Interviewer: What surface does this minibinder cover?

Designer: A patch of strands, loops and helix on a DUF4440 domain-containing protein from Actinomycetes, where aromatic and aliphatic side chains lie among acidic ones. The structures and effects discussed here are all computed, not measured.

Interviewer: The target sequence is: MENLRDAERRLQAAQLAGDVQALDHLLDDRLIFTFGADTYTKTDDLELHRTRTQVMTALVEEELSVLTDGRAGVTWFLGTVEGTVNGEPFGARMRYTRSWLHDDTHGWRIIAAHASTTD

The starting binder is: SVVPTRAAAYLIAFFMILVRRRRRGLLDENDPELLRLVEEFMAVYRRVIAAAYELAAKGGDDAALEAEIDRLEDEARRKFEAFRRKYGEANQ

Folding the sequences together gives this model.
């Protein structure tokens, strides 16, 4: 079984590269992602990358905490994200909490996530 | 590089909603209210970015500029929330 910390780092690399195929493999089709008061699906998230509406040029991890229990896991990320959104520069200090499930066919995949900005 | 701001989260969410509505065929790009809300939000966002760069250039220690950034970020939040009320998922 792949280490969940390594799976989170694969996610980071895929986000930086805008690698939609890698992101597609890391996201469960059932994904619910919350940001502020809104919920989004896997398709919603992939479309931002596929259309290059969101482009990440830097992703700097400050903290990463991991808890695993069998085939379930949670990651807690704190870090800074820089890039462009619809061509406009952005930078934010982000906190992500992600719930993961593992199966032998697909490895670790994200089934739920929440993102927020922080000071 | 770009100075981190809380308004960046609203920018991402704003365009997440737009891209989703376009994909679902629910976006009228000639809607005057849509165009107004986009323009108003982007104007505030650009002011946040400019002020954040100015604060960084001063070494991050300018209380008046920090207060101005806080005000602008709150305005960006309000503009985003007005947009979300009309075009967000709850009205699907």

Each variant alters the template, meaning the best binder so far. What does M16R+A63D do?

Designer: M16, in helix 1, rests against target F33, Y40 and L48; A63, in helix 3, has no lasting contact. The predicted effect is strongly negative, with no reliable bound arrangement. Burying a charge may be responsible, though this pair cannot isolate it.

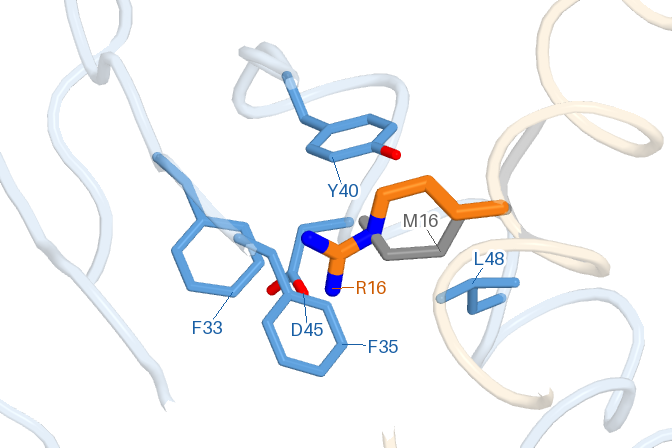
M16R overlaid on the template's pose near target F33, Y40 and L48, with the old side chain gray, the new orange and target residues blue. Each close-up shows one of several predicted models, with close polar atoms joined by dashes; some don't hold up in repeat predictions, and the text doesn't count them.

Interviewer: What about F15L+R20A+R84A?

Designer: In helix 1, F15 touches target T53, V85 and N86, while R20 meets target Y40, hydrogen-bonds to the T39 backbone and salt-bridges D44. R84, in helix 3, pairs with target D38. The variant is predicted to weaken binding greatly and finds no convincing placement, plausibly because two salt bridges disappear together.

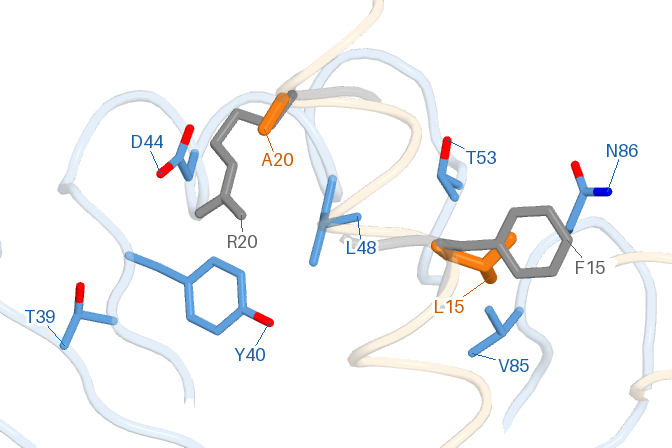
R20A and F15L on the template's pose, near target Y40, D44 and V85.

Interviewer: And I17L+R84K?

Designer: I17, in helix 1, grazes target D38 and Y40, and R84 pairs with D38. Though conservative, these substitutions are predicted to destabilize the complex severely. No dependable structure emerges to explain why.

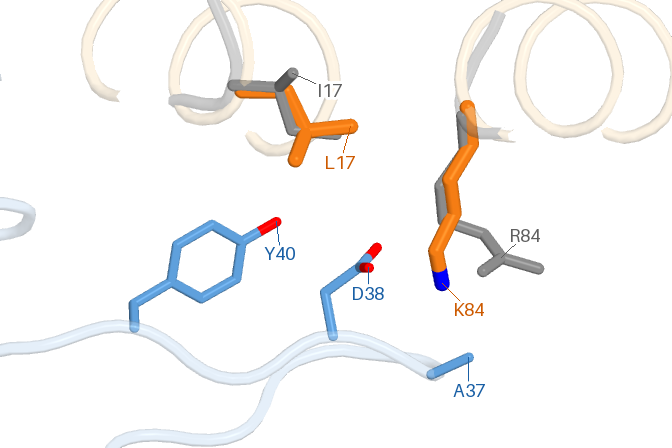
R84K and I17L on the template's pose, beside target A37, D38 and Y40.

Interviewer: What does M16R do alone?

Designer: It replaces the methionine lying against target F33, Y40 and L48. The predicted effect is strongly negative, and the binder's placement becomes uncertain. This substitution suffices without A63D, probably because that hydrophobic cluster cannot accommodate a charge.

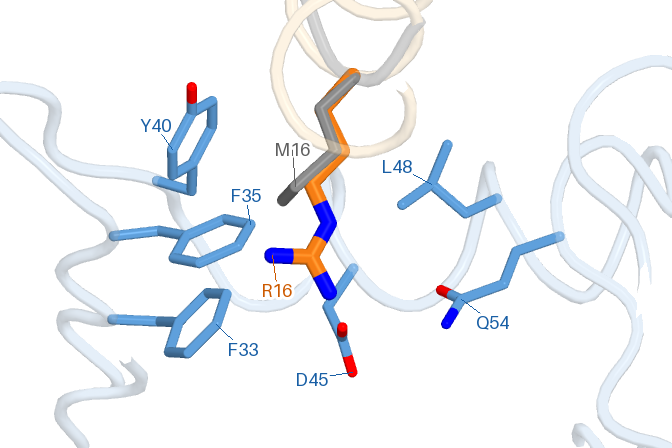
M16R superimposed on the template among target F33, F35, Y40 and L48.

Interviewer: And P4Y?

Designer: P4, in the opening loop, touches target A92. The predicted effect is roughly neutral. Tyrosine meets target T80 instead, apparently an even trade, so the template keeps proline.

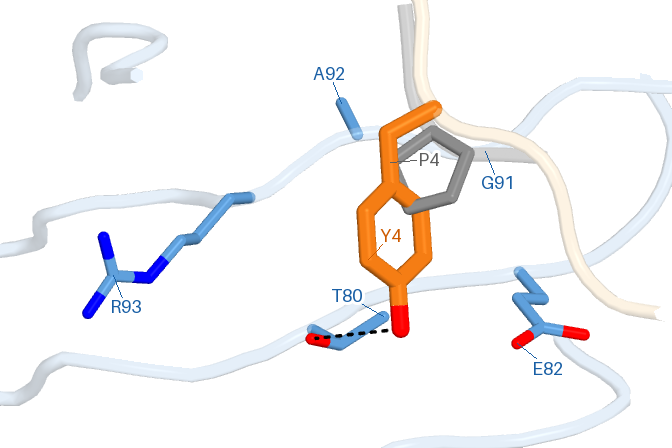
P4Y near target T80 and A92.

Interviewer: How about I12T?

Designer: I12, in helix 1, sits against target F35 and F90. Threonine is predicted to weaken binding sharply, leaving no trustworthy fit. A smaller, polar side chain likely covers those rings poorly.

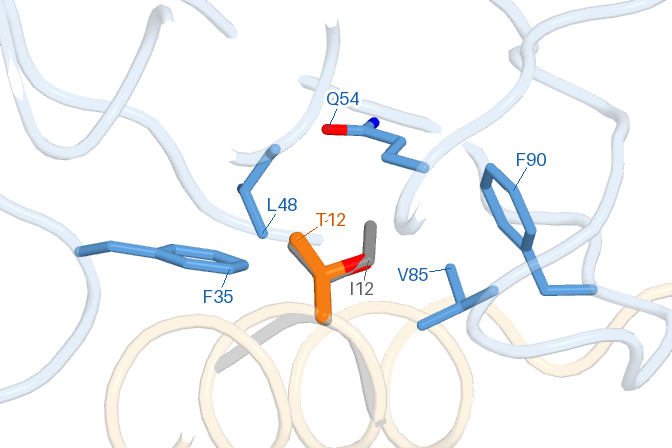
I12T on the template's pose, near target F35 and F90.

Interviewer: What happens with R23E?

Designer: R23, in helix 1, touches target T43 and salt-bridges D44. The predicted effect is heavily negative, with no settled binding mode. Glutamate is probably repelled by target D44 and nearby E47.

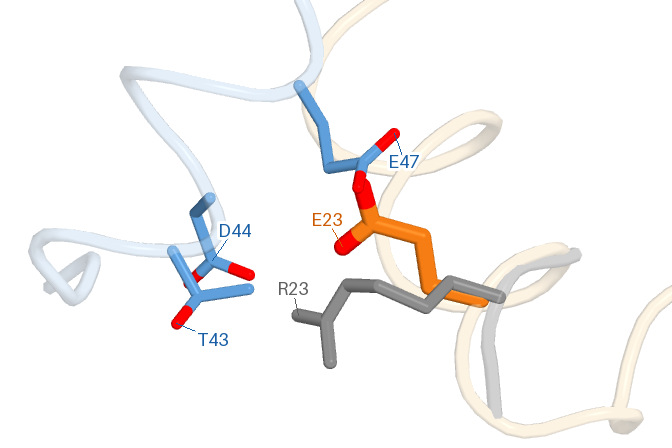
R23E overlaid on the template beside target T43, D44 and E47.

Interviewer: And S1K+R20N?

Designer: The terminal S1 brushes target E82; R20 engages target T39, Y40 and D44. The pair is predicted to destabilize the complex greatly, and its geometry is unresolved. Short, neutral asparagine cannot keep the salt bridge, though S1K may contribute too.

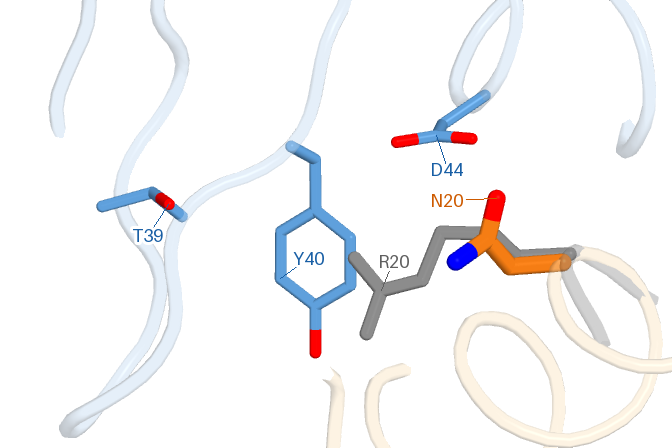
R20N on the template's pose, facing target T39, Y40 and D44.

Interviewer: What about R20K+I49L+E89D?

Designer: R20 has those same partners, I49 in helix 2 skims target P89, and E89 in the binder's closing loop has no regular partner. The predicted effect is strongly positive, and this becomes the template. K20 keeps its neighbors and backbone hydrogen bond, while binder R24 takes up a salt bridge to target D44. L49 settles against target P89, and D89 hydrogen-bonds to target D38 and T39 despite D38's like charge. Anchoring that loop may help, but no substitution earns separate credit.

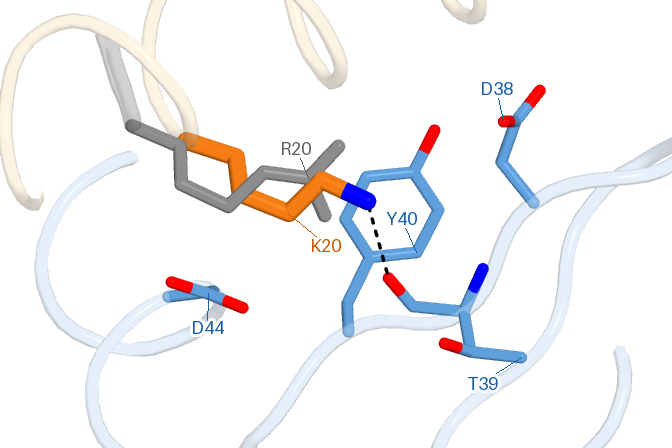
R20K beside target D38, T39, Y40 and D44.

Interviewer: How does M42L fare?

Designer: M42, in helix 2, leans on target E88. Leucine is predicted to strengthen binding and is carried forward. It retains that contact, while binder R84 gains one with target A37. The less flexible side chain may fit better, though the contacts say little about why.

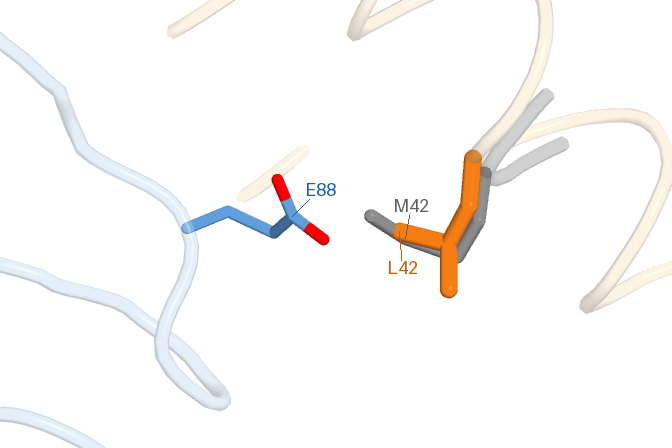
M42L next to target E88.

Interviewer: And I17L+A56K?

Designer: I17 now rests on target D38; A56, in helix 2, makes no consistent contact. Predicted binding is essentially unchanged, so the template stays. L17 adds target Y40, perhaps offset by packing lost at binder R23 and R84. This tolerance casts suspicion on R84K earlier, although the template differed.

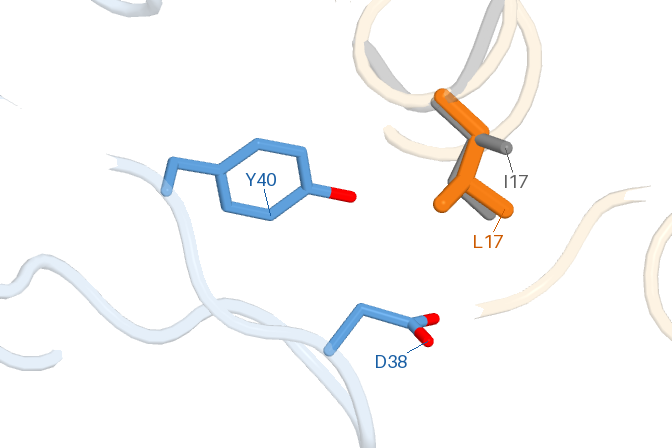
I17L beside target D38 and Y40.

Interviewer: What does I12M+R23H do?

Designer: I12 covers target F35 and F90; R23 lies along target T43, D44 and E47, salt-bridging D44. Together the substitutions are predicted to stabilize the complex, and both enter the template. M12 keeps both rings and adds target Q54 and V85, while H23 retains its neighbors and hydrogen-bonds to D44. Methionine's reach may fill the site better, though its share is not isolated.

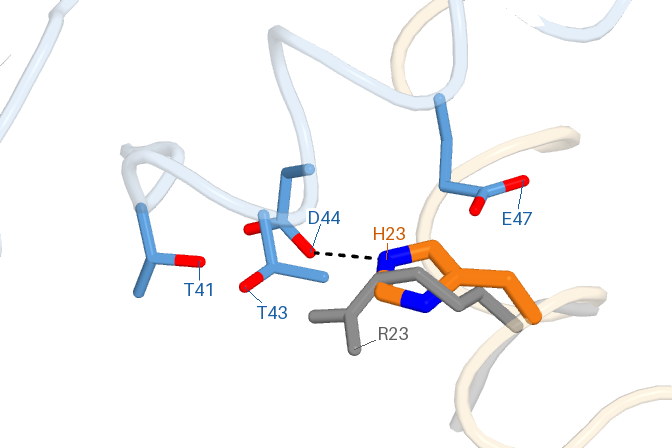
R23H near target T43, D44 and E47.

Interviewer: And F15R+D89R?

Designer: F15 contacts target V85 and N86, and D89 hydrogen-bonds to target D38 and T39. A large negative effect is predicted. R15 meets target L48 and V85 and hydrogen-bonds to Q54, but R89 hardly reaches D38. Losing the loop's hydrogen bonds and the aromatic ring probably outweighs the gains.

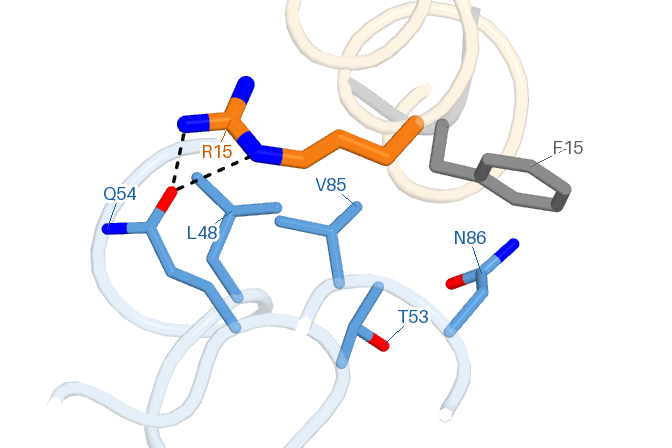
F15R among target L48, Q54, V85 and N86.

Interviewer: How about L11K+H23N?

Designer: L11, in helix 1, touches target V85, E88 and F90; H23 spans target T43, D44 and E47. This variant is predicted to weaken binding. K11 bonds to the V85 backbone and salt-bridges E88 but leaves F90, and N23 keeps only E47. Binder L42 and Y45 also lose target E88, so the new polar contacts seem not to repay the lost packing.

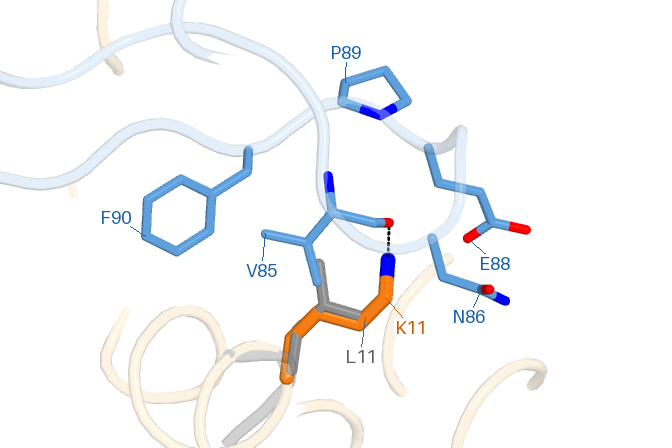
L11K near target V85, E88 and F90.

Interviewer: What about A8I+Y45E+D89L?

Designer: A8, in helix 1, meets target F90. Y45, in helix 2, rests on target E88 and hydrogen-bonds to the P89 backbone, while D89 holds target D38 and T39. The predicted effect is severely negative, without a credible bound structure. Glutamate may repel E88, and leucine cannot make aspartate's side-chain hydrogen bonds.

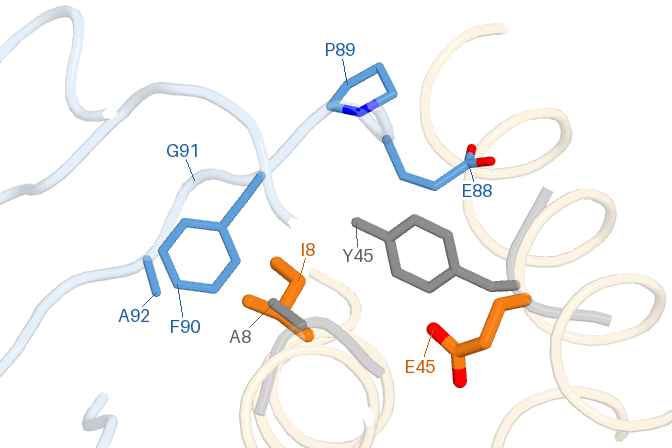
A8I and Y45E on the template's pose, near target E88, P89 and F90.

Interviewer: And A8I+L49W?

Designer: A8 and L49 touch target F90 and P89, respectively. The pair is predicted to destabilize the complex. Both keep their partners, but binder V2, L11 and M12 each lose a contact, suggesting that the added bulk displaces neighbors.

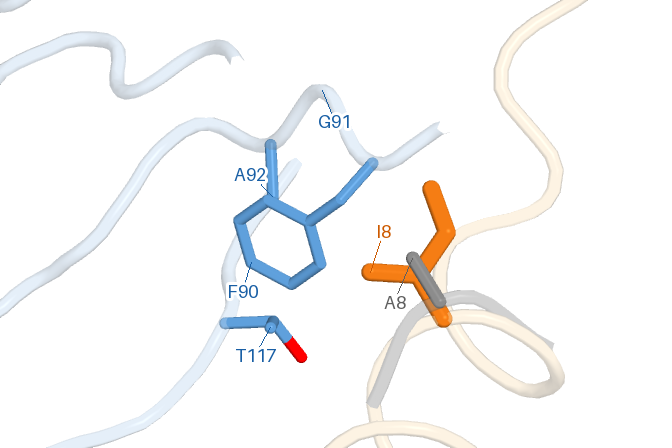
A8I beside target F90, G91 and A92.

Interviewer: What does M16R do on this template?

Designer: M16 now nestles among target F33, F35, Y40 and L48. Arginine is again predicted to weaken binding drastically, with no clear docking. The gains elsewhere apparently cannot pay for a buried charge.

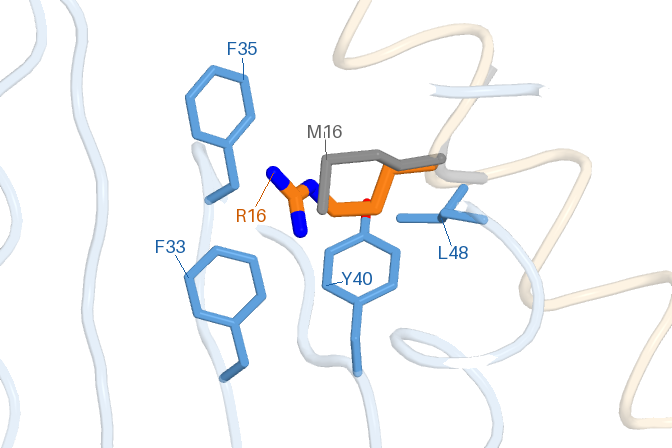
M16R overlaid on the template among target F33, F35, Y40 and L48.

Interviewer: And F15D+R24H?

Designer: F15 lies against target V85 and N86; R24, in helix 1, salt-bridges target D44. The predicted effect is strongly negative, and no reliable complex forms. Giving up both hydrophobic cover and a charge pair is the likely cause.

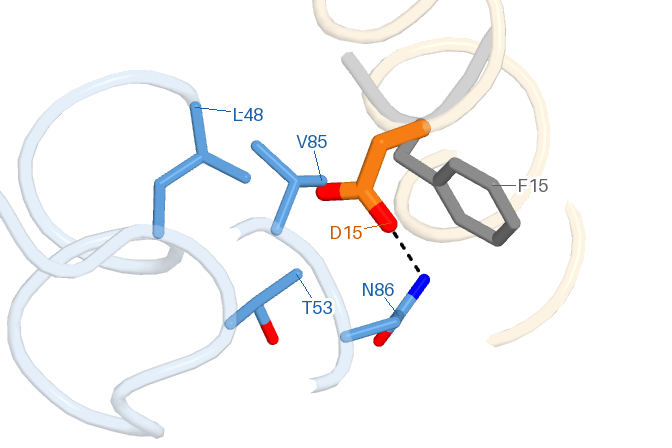
F15D on the template's pose, near target L48, T53, V85 and N86.

Interviewer: Which binder comes out best overall?

Designer: The one carrying I12M+R20K+R23H+M42L+I49L+E89D, with a confidently modelled interface and a large predicted gain over the start. Its sequence is: SVVPTRAAAYLMAFFMILVKRRHRGLLDENDPELLRLVEEFLAVYRRVLAAAYELAAKGGDDAALEAEIDRLEDEARRKFEAFRRKYGDANQ

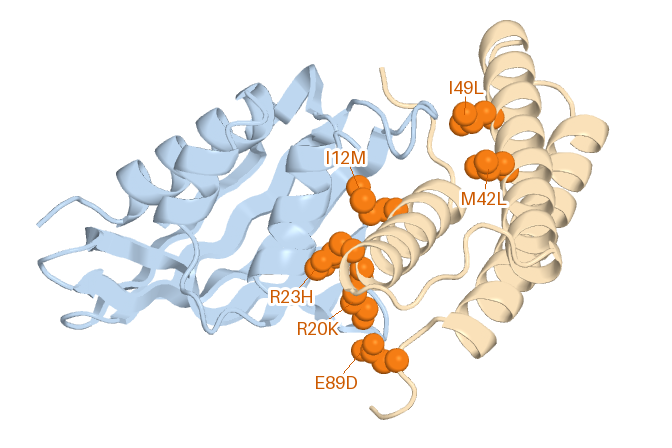
The whole final complex, target pale blue and binder pale orange, with side chains that differ from the start as orange spheres.

Interviewer: So what does this target want from a binder?

Designer: The predictions favor a hydrophobic face on helix 1: M16 in the target's F33, F35, Y40 and L48 cluster, and L11, M12 and F15 over the region around target V85 and F90. Beside that face, they favor positive or hydrogen-bonding side chains toward the target's acids, with K20, H23 and R24 at D44, and R84 at D38. Binder D89 supplies short polar links to target D38 and T39, while L42, Y45, R46 and L49 in helix 2 cover target E88 and P89.

They disfavor arginine at binder position 16, a small polar residue at 12 and an acid at 23. Less certainly, because the substitutions come in combinations, they disfavor charge at 11 or 15, short neutral residues at 20, extra bulk at 8 and 49, and replacing Y45, R84 or D89.